The target was a restriction endonuclease type IV Mrr domain-containing protein from Methanohalobium evestigatum, possibly represented by a single domain. The site combined strands, adjoining loops and parts of nearby helices.

Target sequence: MNITHQNFESMLWKELLQEVENYYKNRGYHVQRIPGIDTGADLLATLEGVEKVSIKICSREFASVSTVHEVSSAKIYYRCDRAEIINTEPFSKEVELLADVIDVKLINRNELGNIVEKY

Starting minibinder, 66 residues: STVRERLRRLWHKMESVIEEMEKNGASKKDIDLALEYRPEIVKALRKGDSEKVFKLMKEFFARFLN

Predicted starting complex, target first:
Amino acid sequence: MNITHQNFESMLWKELLQEVENYYKNRGYHVQRIPGIDTGADLLATLEGVEKVSIKICSREFASVSTVHEVSSAKIYYRCDRAEIINTEPFSKEVELLADVIDVKLINRNELGNIVEKY
Amino acid sequence: STVRERLRRLWHKMESVIEEMEKNGASKKDIDLALEYRPEIVKALRKGDSEKVFKLMKEFFARFLN
């Protein structure tokens, strides 16, 4: 196997990013990839006349309180209607509580796999 | 705007109905019929034809909500 631990993590992140992009495109959204390091979000999904969504993709990095704040800030910066984090790792209870209070949707890849495979 | 917020709520409700149909094992024919509404609604949204969007959503809910 030619995949190192770091390369495997990068592949998982890229695969999840593509899956989420496809999920939204299949539903008629325009999807824009953006540099998450500067903005706190990796994708913007826009359904004209309906909503704009800021999206953070995590693969090996568990979503932290910092991640929730970052995607919420991206929501404000890009004037989105909602924010979400899709993660391959479990969310802590602290992250779940904060995300609920400030209205950031948390999605495990397990949940996404069920949804994306149908569309 | 109020129209946009109403459309957003109806859009998410429509997606929830489709998810429930799939979860509850609705036939492929029924799921395909429900899914055909999505591209037509998106087309109407892109044209700014909100009256068409509301009409299509009402038809969708009449056919699939119950």

All structures and binding effects described here were computed, and none should be taken as an experimental measurement.

In the starting design, binder Trp11 (first helix) and Leu45 (second helix) covered the target's hydrophobic Leu47 and Val50, and Trp11 also hydrogen-bonded to target Tyr29. Binder Arg4, Arg8, Glu15 and Glu22 formed salt bridges with target Asp81, Glu51, Arg27 and Lys118, respectively. Each variant was built from and compared with the incumbent, the best design so far.

## Variant 1

R8W/V42I scored far below the starting design. Binder Arg8 had lain against target Val50, Glu51 and Asp81, and binder Val42 against target Gly28. The variant could not be placed reliably. A bulky, neutral tryptophan cannot keep the Glu51 salt bridge, which may explain the loss, although the larger isoleucine could also have contributed.

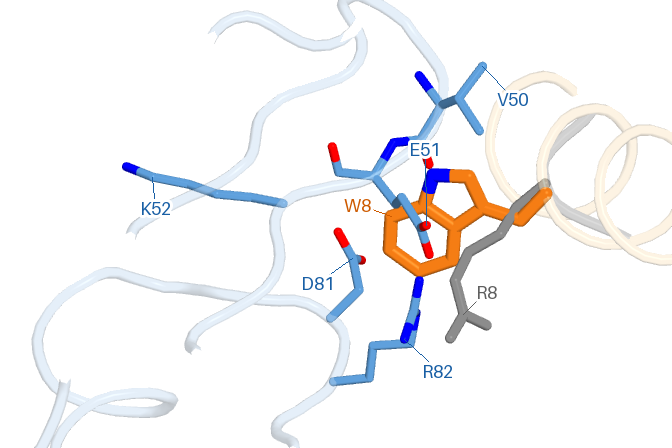
R8W is overlaid on the earlier pose near target Val50, Glu51 and Asp81, with the old side chain gray, the new one orange and target residues blue. Here and below, any dashes link polar atoms that lie close in one sampled model; some don't hold up in repeat predictions, and the text doesn't count them.

## Variant 2

L7M/R46T was a poorer predicted binder. Methionine at binder position 7 only grazed target Gly49 and Val50, as leucine had. Binder Arg46 had hydrogen-bonded to the backbone of target Gly28, whereas Thr46 made no lasting contact, suggesting that it was too short to reach this loop.

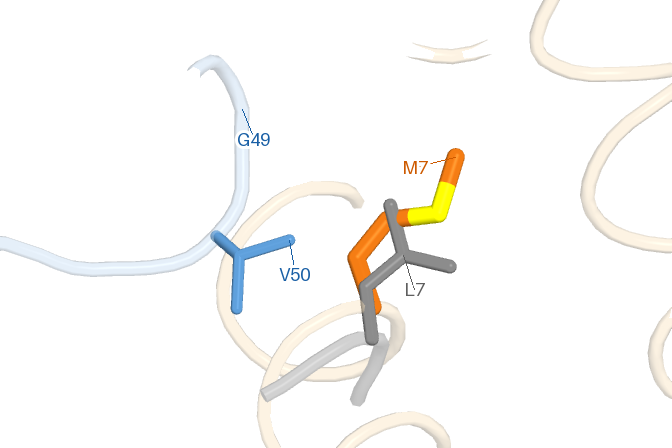
L7M is shown beside target Gly49 and Val50.

## Variant 3

E22M/R46K scored about level with the incumbent and was not kept. Binder Met22 traded the salt bridge with target Lys118 for packing against target Tyr119. Binder Lys46 lost the bond to target Gly28 and only brushed target Glu48. Either both polar contacts were dispensable or the new packing offset their loss.

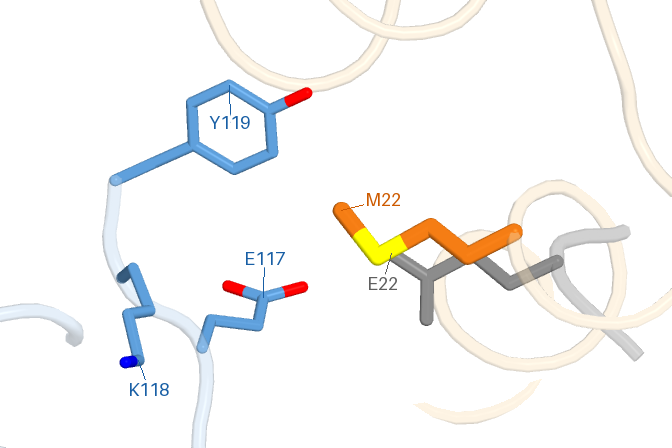
E22M is shown with target Glu117, Lys118 and Tyr119.

## Variant 4

H12N/L45M was predicted to weaken binding greatly. Binder His12 had hydrogen-bonded to target Glu51, and binder Leu45 had rested on target Leu47 and Val50. No dependable complex emerged. The shorter asparagine may have missed its partner, or flexible methionine may have fitted the hydrophobic patch less snugly than branched leucine.

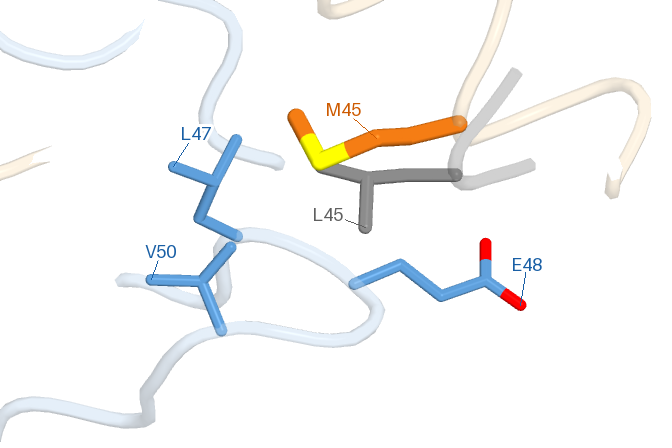
L45M is shown near target Leu47, Glu48 and Val50.

## Variant 5

With R4F/E22D, predicted affinity decreased sharply. Binder Arg4 had packed against target Gly49 and Val50 while pairing with Asp81, a salt bridge that phenylalanine cannot make. Binder Asp22 kept its charge but had less reach toward target Lys118. The binder's placement became uncertain, and either swap could have been responsible.

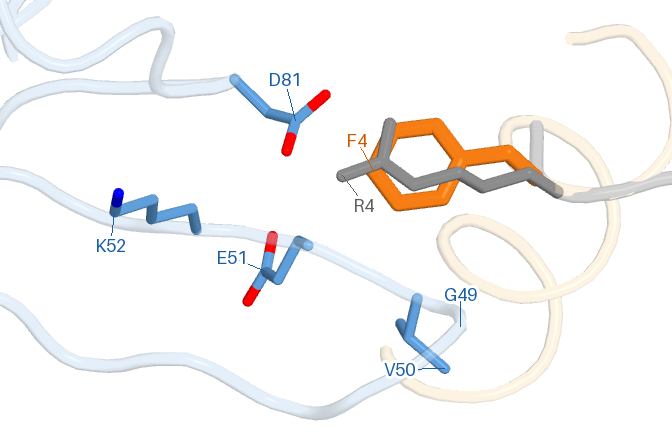
R4F is overlaid on the earlier pose near target Gly49, Val50 and Asp81.

## Variant 6

E22M/L35W was a much poorer predicted binder. Binder Leu35, on the second helix, had only skimmed target Tyr119, and the variant had no trustworthy pose. Met22 removed the charge facing target Lys118 but had been tolerated in variant 3, so the bulk of Trp35 was the likelier cause.

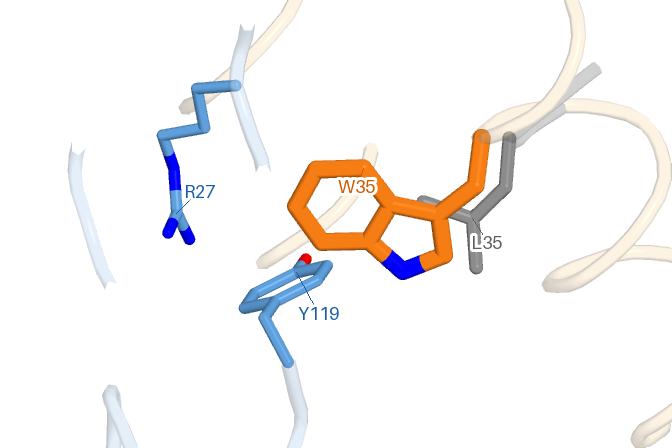
L35W is superimposed on the earlier pose beside target Arg27 and Tyr119.

## Variant 7

L7F/R46F scored far below the incumbent. Binder Leu7 had sat loosely by target Gly49 and Val50, while binder Arg46 had bonded to the target's Gly28 backbone. The variant found no convincing orientation. Rigid rings without hydrogen-bond donors may have suited these target loops poorly.

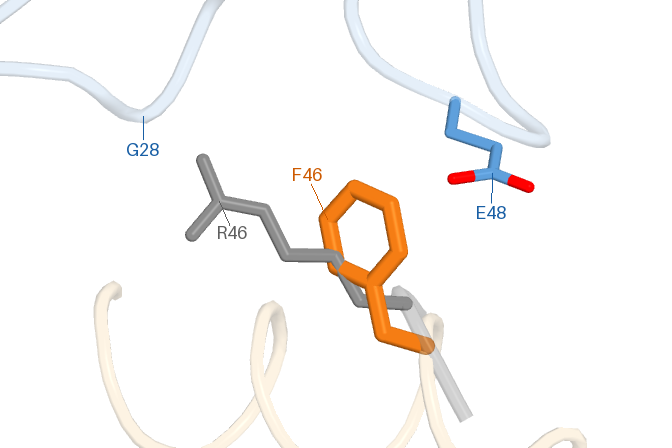
R46F is overlaid on the earlier pose near target Gly28 and Glu48.

## Variant 8

R4K/V42A was predicted to weaken binding substantially. The new contacts could not be assigned with confidence. Lysine preserved the charge of binder Arg4 but lacked the guanidinium group that had engaged target Asp81, and alanine trimmed the binder side chain resting on target Gly28. Charge alone may not have sufficed, or the lost bulk may have mattered.

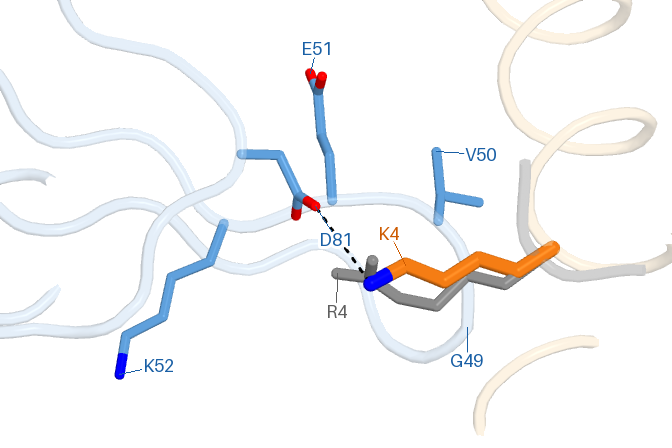
R4K is shown with target Gly49, Val50 and Asp81.

## Variant 9

Predicted affinity decreased steeply with L7V/R38Y. Binder Arg38 had packed against target Arg27 despite their shared charge, and binder Leu7 had made only marginal contact. Tyrosine removed the apparent repulsion, yet no reliable pose remained. The contacts did not clearly explain a loss this large.

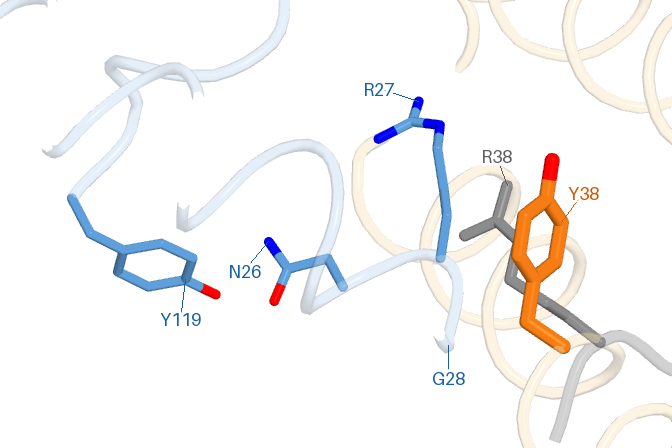
R38Y is shown near target Asn26, Arg27, Gly28 and Tyr119.

## Variant 10

R8K/E15T scored far below the starting design, which was still the incumbent. Both swaps altered first-helix salt bridges, those of binder Arg8 with target Glu51 and binder Glu15 with target Arg27, and the modelled complex became uncertain. Threonine's lack of charge or lysine's smaller packing surface could account for this.

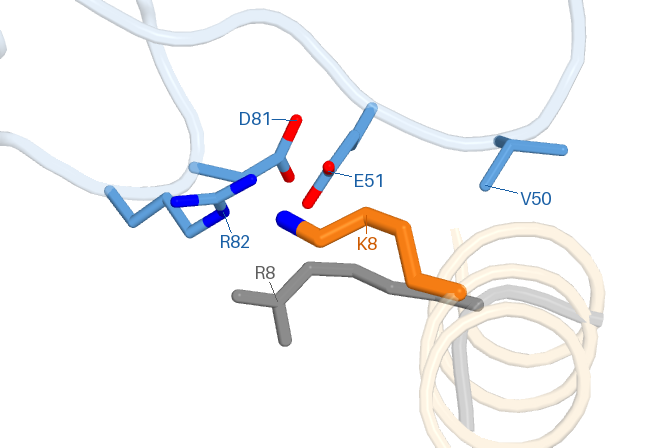
R8K is superimposed on the earlier pose beside target Val50, Glu51, Asp81 and Arg82.

## Variant 11

L7R/E22Q was a better predicted binder and became the incumbent. Where leucine had hardly reached the target, binder Arg7 packed against target Gly49 and hydrogen-bonded to its backbone. Binder Gln22 gave up the salt bridge to target Lys118, while binder His12 gained packing against target Glu51. A long donor meeting an accessible loop carbonyl plausibly drove the gain, although neither swap was tested alone.

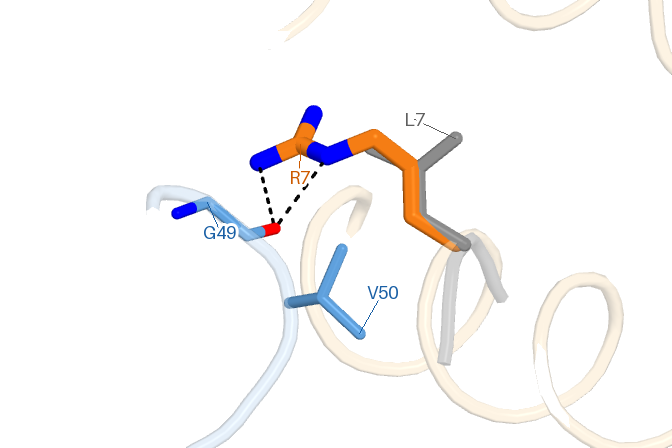
L7R is shown beside target Gly49 and Val50.

## Variant 12

I31F/K52R increased predicted affinity, and both swaps were carried forward. Binder positions 31 (second helix) and 52 (third helix) had no persistent target contact before or after, so the contacts did not explain the gain. An effect on the binder's own fold was one possibility.

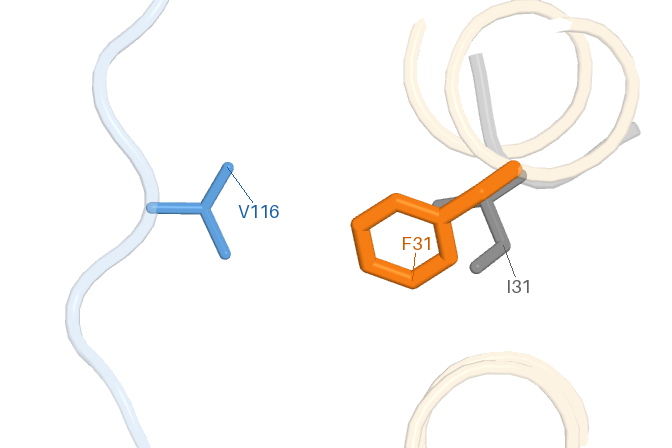
I31F is shown with target Val116.

## Variant 13

E15Q/D32L was a far poorer predicted binder than the new incumbent. Glutamine retained the size of binder Glu15 but not its charge pairing with target Arg27, while binder Asp32 had merely brushed target Tyr119. The pose became unreliable. Together with variant 10, this suggested that position 15 needed its negative charge, though a second swap was present each time.

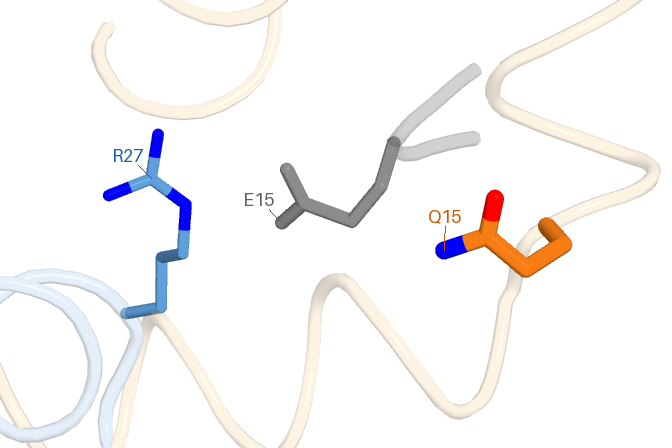
E15Q is overlaid on the earlier pose near target Arg27.

## Variant 14

R7M/R38E was predicted to weaken binding severely. Methionine could not supply the hydrogen bond from binder Arg7 to target Gly49. Binder Glu38 might have been expected to attract target Arg27, but no credible complex formed. Because the starting design had bound in the model without Arg7, the charge reversal may have contributed to the loss.

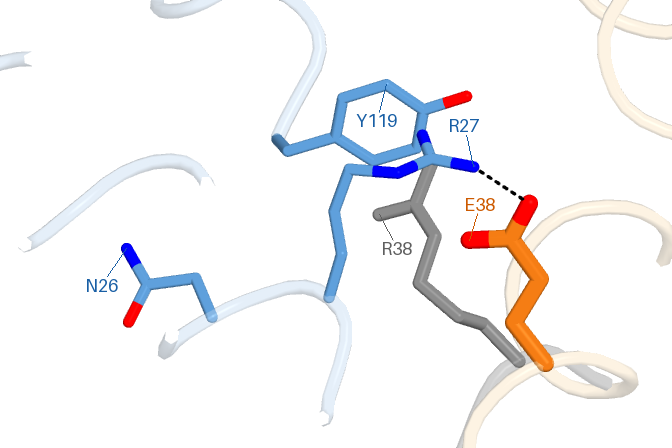
R38E is shown with target Asn26, Arg27 and Tyr119.

## Variant 15

R38F/R46H scored far below the incumbent. Neither new residue held a target contact, so the binder's second helix lost both its packing on target Arg27 and its bond to target Gly28. Binder Gln22 and Phe31 gained packing against target Lys118, which apparently did not compensate.

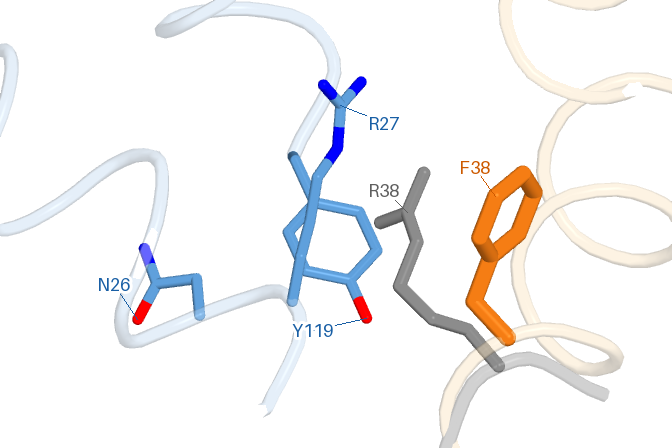
R38F is shown near target Asn26, Arg27 and Tyr119.

## Variant 16

V3P/P39Q was predicted to strengthen binding and became the incumbent. Neither binder position consistently touched the target, before or after. Proline is often tolerated at the start of a helix but disrupts its middle, so adding one early in the first helix and removing one within the second may have steadied the scaffold.

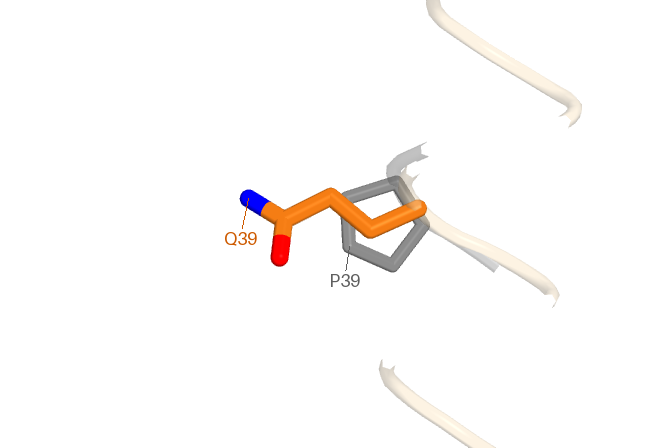
P39Q is shown with no target residue close enough to be drawn.

## Variant 17

With Q22E/R46L, predicted affinity decreased greatly. The restored binder Glu22 only grazed target Asn114 and Glu117 and did not recover its bridge to Lys118. Binder Leu46 lost the bond to target Gly28 and scarcely reached Glu48. Elsewhere, binder Phe31 lost the packing on target Tyr119 that it had in the incumbent, while binder Arg4 gained a bond to the target's Val50 backbone, seemingly too little to offset these losses.

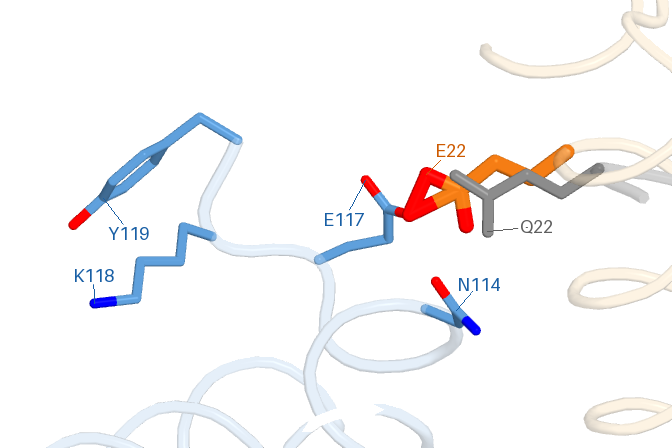
Q22E is shown with target Asn114, Glu117, Lys118 and Tyr119.

## Variant 18

R8I/H12Q was a much poorer predicted binder. Binder Arg8 and His12 had both held target Glu51, by a salt bridge and a hydrogen bond, and the variant could not be positioned with confidence. Isoleucine cannot pair with a carboxylate, and glutamine may not have reproduced histidine's geometry.

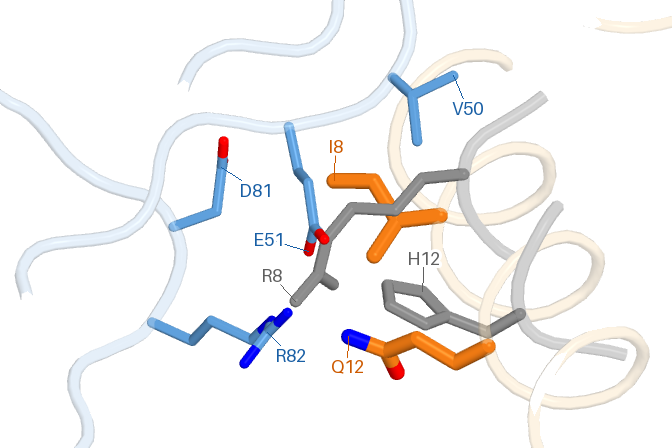
R8I/H12Q is shown near target Val50, Glu51, Asp81 and Arg82.

## Final design

The best design was variant 16, which carried V3P/L7R/E22Q/I31F/P39Q/K52R. It scored far above the starting design and had a confidently predicted interface.

Final sequence: STPRERRRRLWHKMESVIEEMQKNGASKKDFDLALEYRQEIVKALRKGDSERVFKLMKEFFARFLN

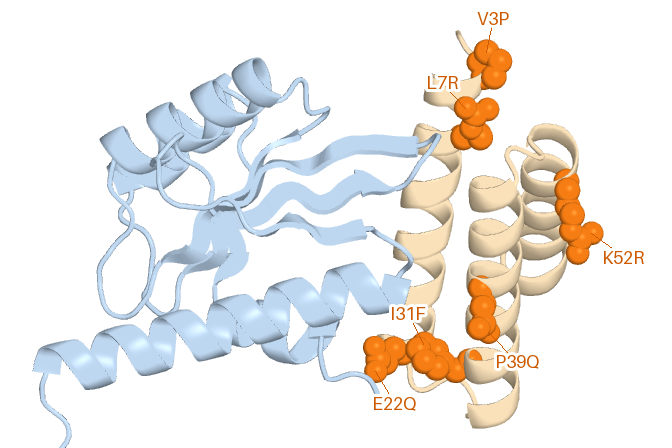
The final complex is shown with the target pale blue, the binder pale orange and side chains that differ from the start as orange spheres.

## What the target favored

The predictions favored a hydrophobic center ringed by polar contacts. Binder Trp11, which was never varied, and Leu45 covered target Leu47 and Val50. Around them, the preferred binder had Arg4 for target Asp81, Arg8 and His12 for target Glu51, and an acidic Glu15 for target Arg27. Long donors, binder Arg7 and Arg46, reached the target backbone at Gly49 and Gly28, while binder Val42 and Phe31 packed against target Gly28 and Tyr119. The salt bridge from binder position 22 appeared dispensable, and swaps away from the interface also helped.

Because swaps came in pairs, single-position preferences remained inferences. On that basis, the predictions argued against replacing binder Arg4 or Arg8, even with lysine, neutralizing Glu15, putting tryptophan at position 35, or placing short or nonpolar residues at position 46. They also favored keeping binder Arg38 despite its closeness to the like charge of target Arg27.